# Mutations in a nanobody designed against a Giardia ankyrin repeat protein

The target is an ankyrin repeat protein from Giardia intestinalis.

Target sequence: MWAAENNHIACVKLLLGKEDRMQANDNTTALMRAAYRGHTECVRLLVEKEDGMQDSNGWTALMFAVYQNNIKCVRLLKEKEKNLKTTCELFRYPPGSTALDIAKRMDYTDIVSILRK

Starting nanobody, numbered sequentially along the chain: QVQLQESGGGLVQAGGSLRLSCAASGRTFSLGAIGWFRQAPGKEREFVATVDLYFGDTVYADFVKGRFTLSRDNAKNMVYLQMNSLKPEDTAVYYCGASGGLSPSRSPSFYDYWGQGTQVTVSS

Modelled complex:
Amino acid sequence: MWAAENNHIACVKLLLGKEDRMQANDNTTALMRAAYRGHTECVRLLVEKEDGMQDSNGWTALMFAVYQNNIKCVRLLKEKEKNLKTTCELFRYPPGSTALDIAKRMDYTDIVSILRK
Amino acid sequence: QVQLQESGGGLVQAGGSLRLSCAASGRTFSLGAIGWFRQAPGKEREFVATVDLYFGDTVYADFVKGRFTLSRDNAKNMVYLQMNSLKPEDTAVYYCGASGGLSPSRSPSFYDYWGQGTQVTVSS
């Protein structure tokens, strides 16, 4: 069921790939893009199909949501992805980094609290 | 580890257009964002526009208001600033900066690597 929510047009654009596809890495998913951009309803729609997926650097949708401080998306993604680890150095994060490690380095204390629960 | 080189500056009449290029080399796969800043004589470096390299999200300074467009070509390690409807107050040295972080930032301190700049001069 496709919702007629305020996020509907943005979610359709993500699913259709209408936004700039300047591919910085392989294997990014619509869930990762939605989590990065804070499109909470898109995350809710996509999480059951795409949860647990990692891009070519081992980044998950949860990690992108944490990096962007998208707290609502973090809550939706944390249970299935919080223990997944990156596989390559990317940005300033070594391989083996978790979403919690990213939250700590970014000093996002609310997210740190959420991920420790 | 990352070198940046701007090009495309020059002299143009008001109302004209220029396309600036920022060429990145070195460990470019580790970059998360590239932005443009400008500095007129006697002024502080001013944010113009930035783009995250993963998802293509752009942020523009308020004064840009549709006159400038950022684009990128990741395969060529290039970021472009198309500058239309140029005004004399756009006269400045334009710098590109790059960061390993993903989030587009208006702050120069976010950017770890800088080019040497390209002069843009807009005559009335």
């Amino acid at each position: 069921m496709w919702a007629a929510e305020n996020n509907h047009i943005a979610c359709v654009k993500l699913l259709l790939g209408k936004e700039d596809r300047m591919q910085a890495n392989d294997n990014t998913t619509a869930l990762m893009r939605a989590a990065y951009r804070g499109h909470t309803e898109c995350v809710r729609l996509l999480v059951e199909k795409e949860d647990g997926m990692q891009d070519s650097n081992g980044w998950t949708a949860l990690m992108f949501a944490v990096y962007q401080n998208n707290i609502k998306c973090v809550r939706l993604l944390k249970e299935k992805e919080k223990n997944l680890k990156t596989t390559c150095e990317l940005f300033r994060y070594p391989p083996g980094s978790t979403a919690l490690d990213i939250a700590k380095r970014m000093d996002y204390t609310d997210i740190v609290s959420i991920l420790r629960k | 580890q990352v070198q940046l080189q701007e090009s495309g500056g020059g002299l143009v009449q008001a109302g004209g257009s220029l396309r600036l290029s920022c060429a990145a080399s070195g460990r470019t796969f580790s970059l998360g964002a590239i932005g443009w800043f400008r500095q007129a004589p006697g002024k502080e470096r001013e944010f113009v526009a930035t783009v995250d390299l993963y998802f293509g999200d752009t942020v523009y300074a308020d004064f840009v208001k549709g006159r400038f467009t950022l684009s990128r070509d990741n395969a060529k390690n290039m970021v472009y600033l198309q500058m239309n409807s140029l005004k004399p107050e756009d006269t400045a040295v334009y710098y590109c900066g790059a960061s390993g972080g993903l989030s587009p930032s208006r702050s120069p301190s976010f950017y770890d690597y800088w080019g040497q700049g390209t002069q843009v001069t807009v005559s009335s």

All structures and binding effects are computed rather than measured, and may be mistaken.

## Design 1: F55K

F55K, in the binder's CDR2, is inferior by the score to the starting design. Neither sequence yields a reliable binding pose, so contacts cannot explain the cost of exchanging an aromatic ring for a positive charge.

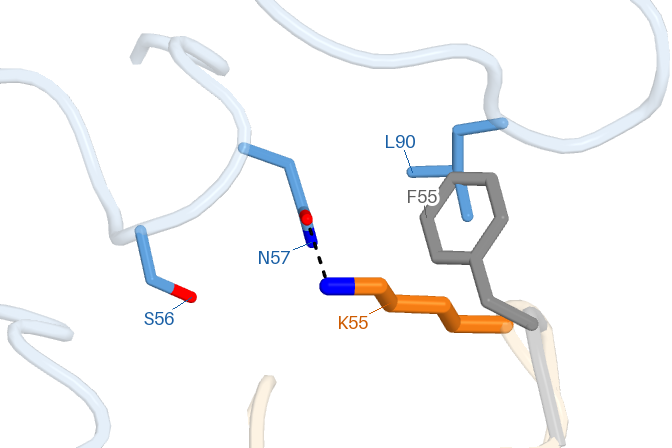
F55K near target Ser56, Asn57 and Leu90, with the old binder laid onto the new pose (old side chain gray, new orange, target residues blue). The close-ups each come from a single predicted structure, whose polar contacts are dashed; a bond that most other predictions lack is treated as absent in the text.

## Design 2: S103G

S103G, in CDR3, is superior by the score and is carried forward. A defined pose now emerges, in which binder Gly103 only grazes target Tyr36 and Tyr67. Glycine may help by leaving room or by permitting a backbone turn that serine disfavors.

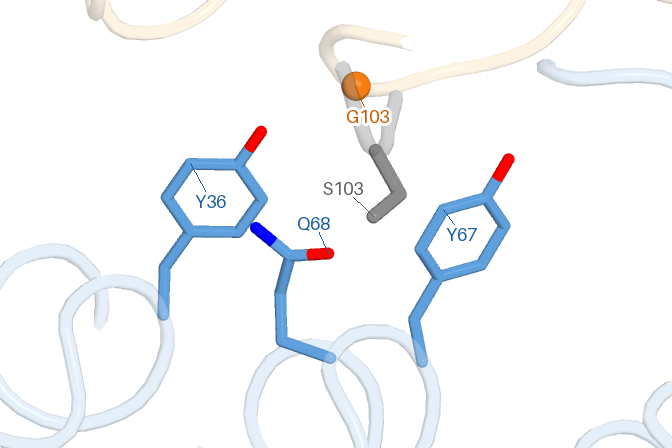
S103G beside target Tyr36, Tyr67 and Gln68.

## Design 3: Y54R

By the score, Y54R is far inferior to the best design so far. Binder Tyr54 lies against target Asn25, Thr28, Phe64, Leu90 and Phe91 and hydrogen-bonds to target Asp55 and Asn57. With arginine the pose becomes uncertain, suggesting that this version of the loop relies on the ring's combined packing and polar contacts.

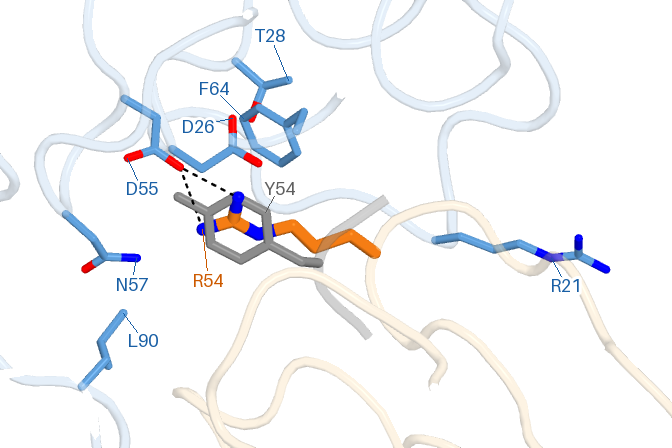
Y54R among target Asp26, Thr28, Asp55, Asn57, Phe64 and Leu90.

## Design 4: Y54D+D57K+L102M

Y54D+D57K+L102M is also far inferior by the score, and no dependable pose remains. Besides removing the Tyr54 ring, it reverses the charge of binder Asp57, which sits near target Asp20 but forms a salt bridge with target Arg37. It also replaces binder Leu102, which nestles among target Tyr36, Phe64, Tyr67 and Phe91. Any of these could be responsible.

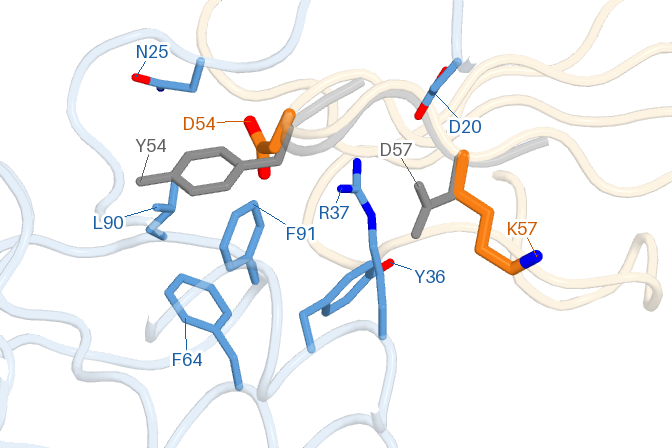
Y54D and D57K laid onto the earlier pose, near target Asp20, Tyr36, Arg37 and Phe64.

## Design 5: D52G+F55Y+G101V

The score places D52G+F55Y+G101V far below the best design so far, and its pose is unresolved. In the parent, binder Asp52 hydrogen-bonds to target Tyr36, while binder Phe55 rests against target Thr28, Arg33, Tyr36 and Phe64. Binder Gly101 makes only glancing contacts. The lost hydrogen bond and the added bulk are both plausible causes.

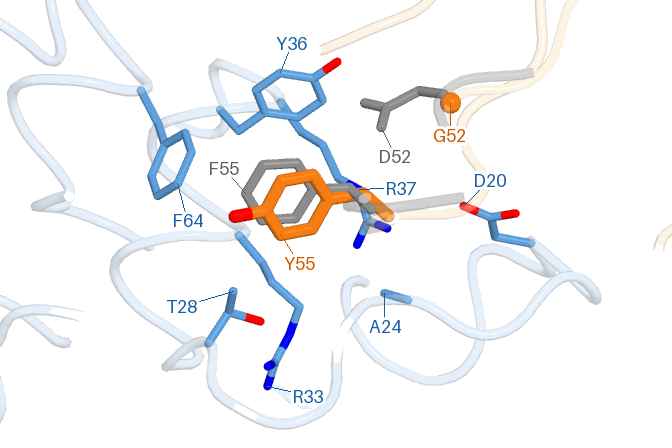
F55Y and D52G laid onto the earlier pose, near target Thr28, Arg33, Tyr36, Arg37 and Phe64.

## Design 6: G56D+G100L+G103A

G56D+G100L+G103A is inferior by the score. All three binder glycines only brush the target, yet replacing them leaves no reliable pose. Reduced loop flexibility or repulsion between the new aspartate and target Asp20 might contribute, but the mutations cannot be separated.

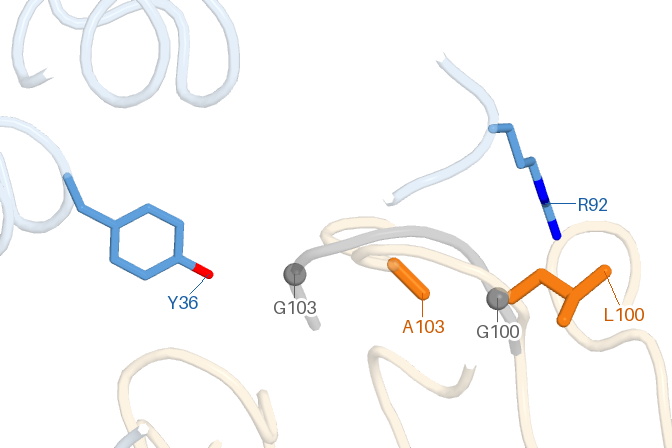
G100L and G103A laid onto the earlier pose, with target Tyr36 and Arg92.

## Design 7: D52N+Y54R+G56F

D52N+Y54R+G56F is far superior by the score, and all three mutations are kept. The pose shifts. Binder Arg54 forms salt bridges with target Asp26 and Asp55, hydrogen-bonds to target Thr28 and lies against target Phe91, a setting that suits a long, positively charged side chain. Binder Asn52 keeps the hydrogen bond to target Tyr36, and binder Phe56 just reaches target Arg37.

Elsewhere, binder Asp57 gains a hydrogen bond to target Tyr36, binder Val51 leaves target Met22, and a backbone hydrogen bond to target Tyr67 passes from binder Leu102 to Gly103. Since Y54R alone is far inferior, arginine apparently needs one or both accompanying mutations, perhaps to position it at the acidic pair.

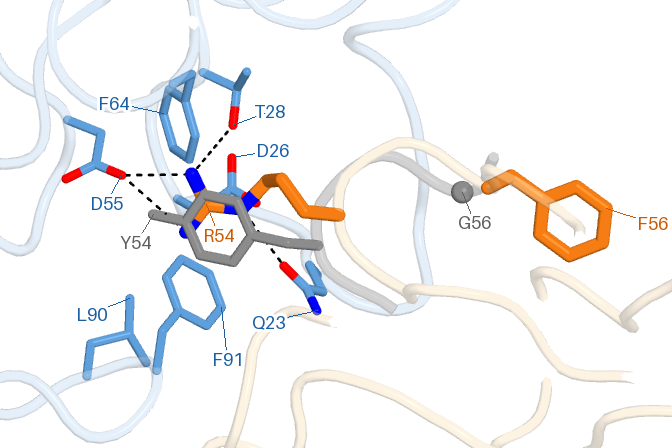
Y54R and G56F with target Gln23, Asp26, Thr28, Asp55 and Phe91.

## Design 8: L53Y+G100K+G101W

Against the new best design, L53Y+G100K+G101W is far inferior by the score. The larger side chains do find partners: binder Tyr53 meets target Met22, Lys100 meets target Arg92, and Trp101 meets target Arg92 and Arg105. However, the backbone hydrogen bond between binder Gly100 and target Phe91 disappears, as do those from binder Ser99 and Phe110 to target Arg92. Binder Leu102 regains its bond to target Tyr67, but the gains seem not to offset these losses and a lysine placed beside an arginine.

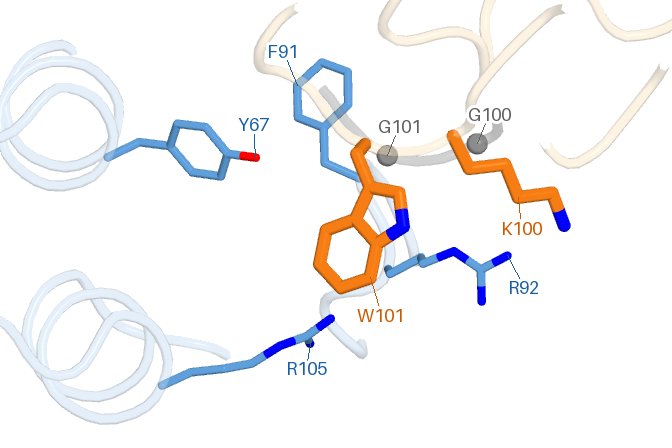
G101W and G100K near target Tyr67, Phe91, Arg92 and Arg105.

## Design 9: F55Y

F55Y alone is far inferior by the score. Binder Phe55 packs against target Arg33, Tyr36 and Phe64, with its backbone hydrogen-bonded to target Arg37. One added hydroxyl leaves the pose uncertain, suggesting that the site lacks room or a partner for a polar tip.

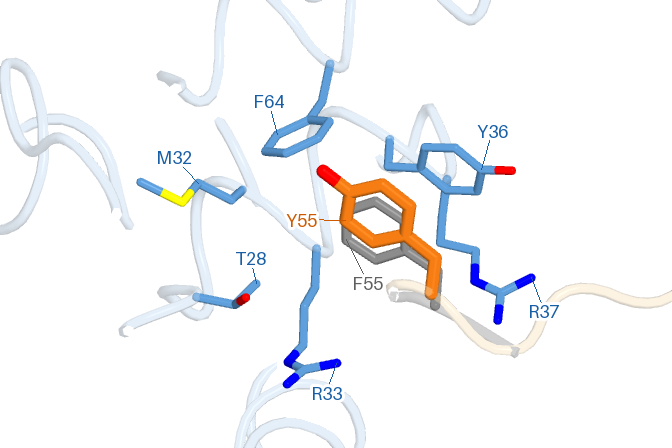
F55Y laid onto the earlier pose, among target Met32, Arg33, Tyr36, Arg37 and Phe64.

## Design 10: G103D

With G103D, the design is far inferior by the score. Binder Asp103 leans on target Tyr67 but lacks glycine's backbone hydrogen bond to it. Binder Arg54 also loses contact with target Phe91, and binder Leu102 with target Phe64. A side chain here appears to disturb the fit of both loops.

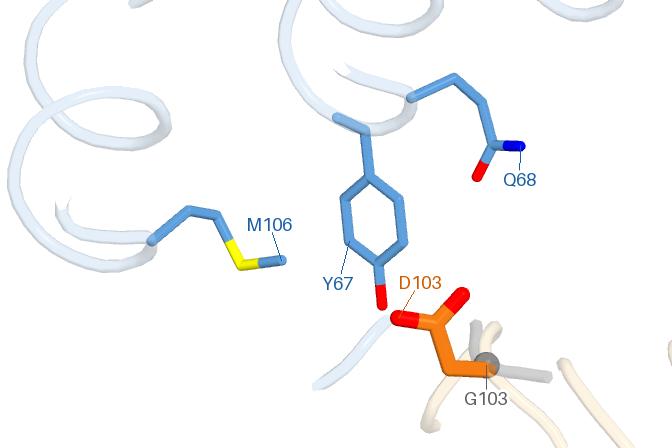
G103D beside target Tyr67, Gln68 and Met106.

## Design 11: F55V

F55V proves far inferior by the score, with no settled pose. Valine is hydrophobic but probably too short to span target Arg33, Tyr36 and Phe64. Together with F55Y, this suggests that the site selects for shape as well as nonpolar character.

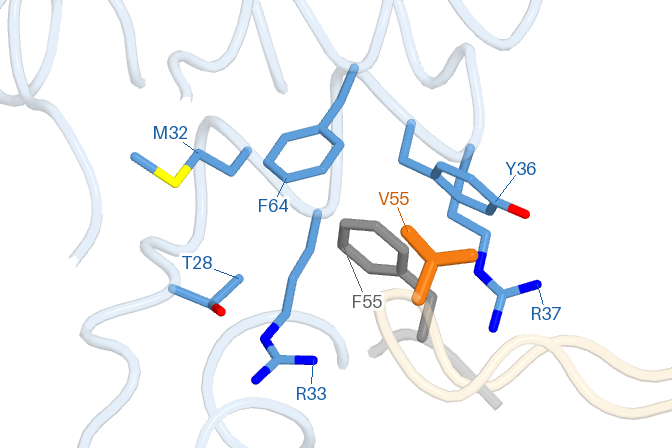
F55V laid onto the earlier pose, among target Met32, Arg33, Tyr36, Arg37 and Phe64.

## Design 12: L31D+G103N

By the score, L31D+G103N is far inferior to the best design so far, and it cannot be placed reliably. Binder Leu31, in CDR1, only skims target Gln23, whereas binder Gly103 bonds through its backbone to target Tyr67. The result fits a preference for glycine at 103, although the new charge at 31 may also matter.

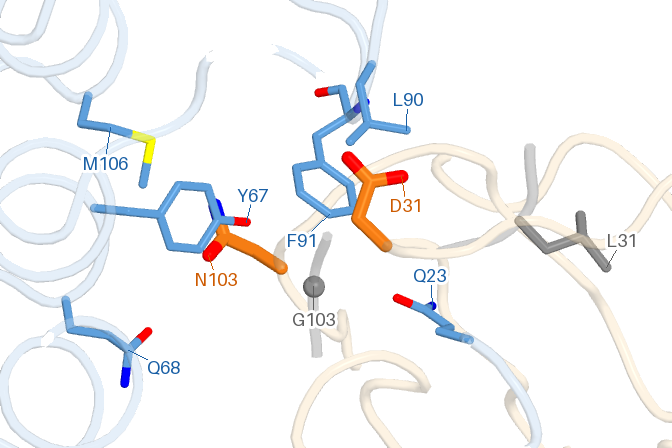
G103N and L31D laid onto the earlier pose, with target Gln23, Tyr67, Gln68 and Phe91.

## Design 13: L31H

L31H is far inferior by the score and likewise lacks a defined pose. The slight contact between binder Leu31 and target Gln23 does not explain so large an effect. Leucine may instead support the binder's own loops.

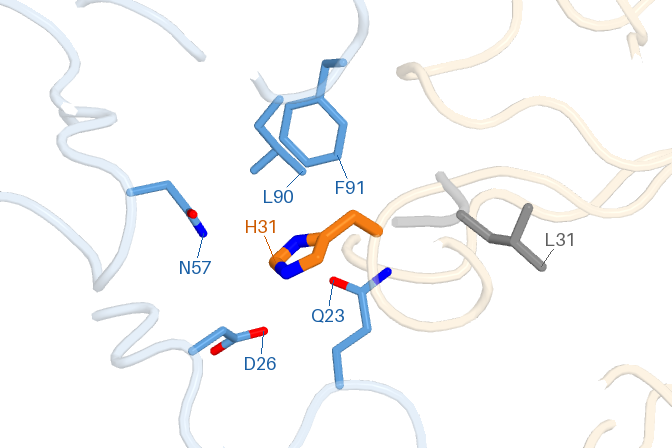
L31H laid onto the earlier pose, near target Gln23, Asp26, Asn57, Leu90 and Phe91.

## Design 14: L31Y+G103R+D112L

The score ranks L31Y+G103R+D112L as far inferior, again without a dependable pose. It alters two binder positions already found to be sensitive and removes the charge with which binder Asp112 forms a salt bridge to target Arg92. The cost of losing that bridge is not isolated.

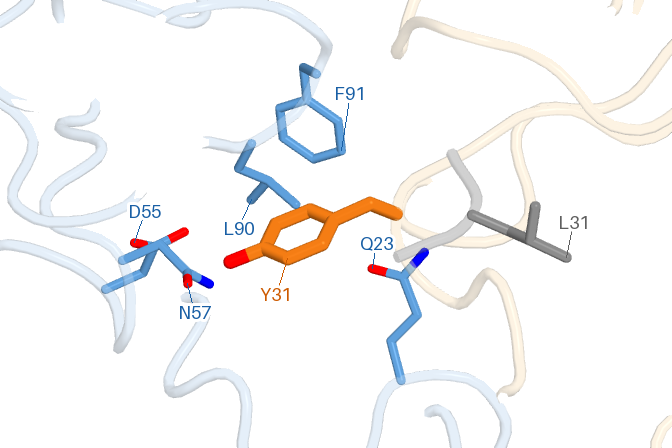
L31Y laid onto the earlier pose, near target Gln23, Asp55, Asn57, Leu90 and Phe91.

## Design 15: R54H+F55G

R54H+F55G is far inferior by the score, and its pose is unresolved. Histidine is shorter than arginine and mostly neutral, so it is unlikely to bridge target Asp26 and Asp55. Glycine offers nothing to replace the ring that packs against target Tyr36 and Phe64. Either loss might suffice.

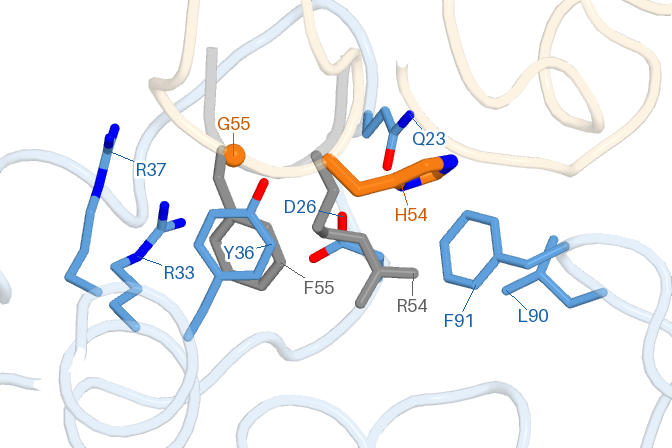
R54H and F55G laid onto the earlier pose, with target Asp26, Arg33, Tyr36, Arg37 and Phe91.

## Design 16: G100L+F110Y

G100L+F110Y is superior by the score and becomes the best design so far. Binder Tyr110 gains a hydrogen bond to target Tyr67 and retains its backbone bond to target Arg92, though it loses phenylalanine's packing there. Binder Leu100 gives up glycine's backbone bond to target Phe91 and only brushes that residue and target Arg92. The new hydroxyl is a plausible source of the gain, but neither mutation is tested alone.

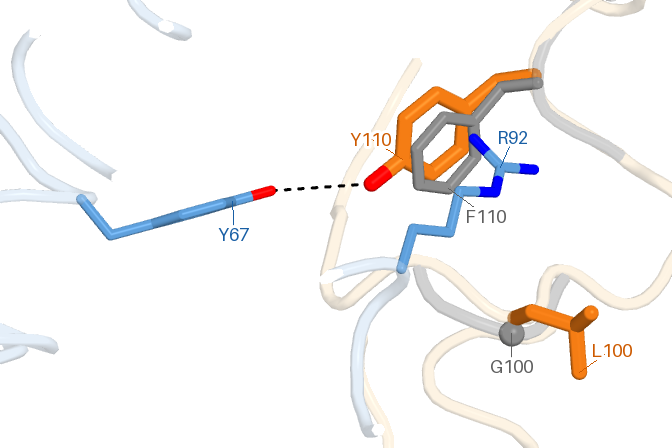
F110Y and G100L with target Tyr67 and Arg92.

## Design 17: I34M+R54Y+R106N

Relative to design 16, I34M+R54Y+R106N is far inferior by the score. Binder positions 34 and 106 make no persistent target contact before or after. The restored Tyr54 packs broadly, reaching target Phe64 and Leu90, and hydrogen-bonds to target Asn57, but both salt bridges are gone. Binder Leu102 also leaves target Phe64, and Gly103 loses its bond to target Tyr67. Losing arginine is the likeliest cause, although indirect effects of the other mutations remain possible.

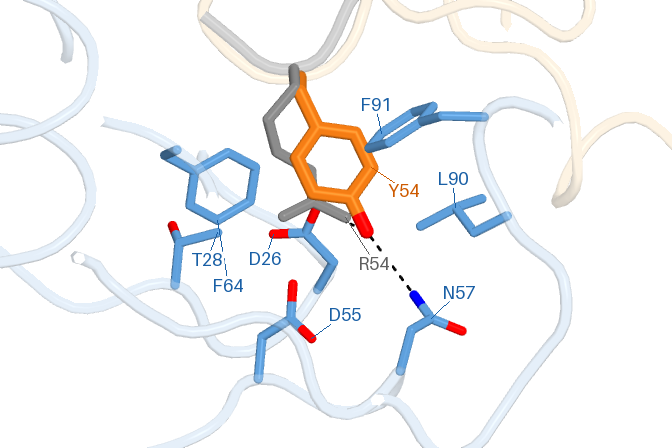
R54Y among target Asp26, Thr28, Asp55, Asn57, Phe64, Leu90 and Phe91.

## The final design

Design 16 is the best overall, carrying D52N+Y54R+G56F+G100L+S103G+F110Y. It is far superior to the starting design by the score, and its interface is predicted with confidence.

Final sequence: QVQLQESGGGLVQAGGSLRLSCAASGRTFSLGAIGWFRQAPGKEREFVATVNLRFFDTVYADFVKGRFTLSRDNAKNMVYLQMNSLKPEDTAVYYCGASLGLGPSRSPSYYDYWGQGTQVTVSS

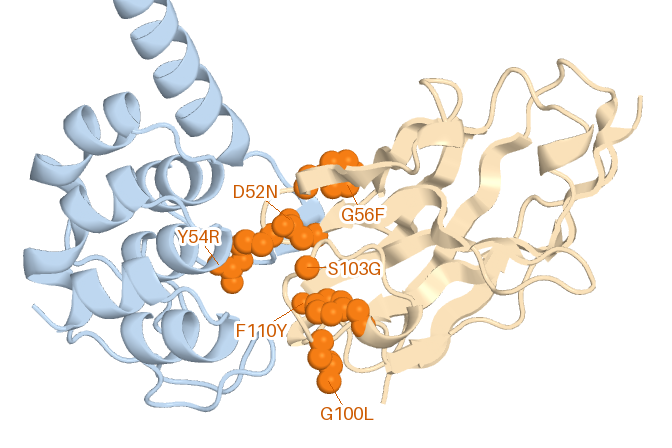
The final complex, with the target pale blue, the binder pale orange and side chains that differ from the start as orange spheres.

## What the predictions favor

In CDR2, the predictions favor phenylalanine at 55, against target Thr28, Arg33, Tyr36 and Phe64. They favor arginine at 54, paired with target Asp26 and Asp55, but only in the loop that also carries Asn52 and Phe56. Binder Asn52 and Asp57 provide hydrogen bonds to target Tyr36, and Asp57 complements the charge of target Arg37.

In CDR3, the favored design places hydrophobic Leu102 among target Phe64, Tyr67 and Phe91, while Gly103 and Tyr110 hydrogen-bond to target Tyr67. Binder Ser99, Asp112 and the Tyr110 backbone engage target Arg92. Framework residues Arg72 and Asn74 add contacts around target Met22, though their importance is untested.

The predictions disfavor replacing binder Phe55, Gly103 or Leu31, even though the last hardly meets the target. They also disfavor bulky CDR3 combinations that add packing while breaking the hydrogen bonds to target Arg92.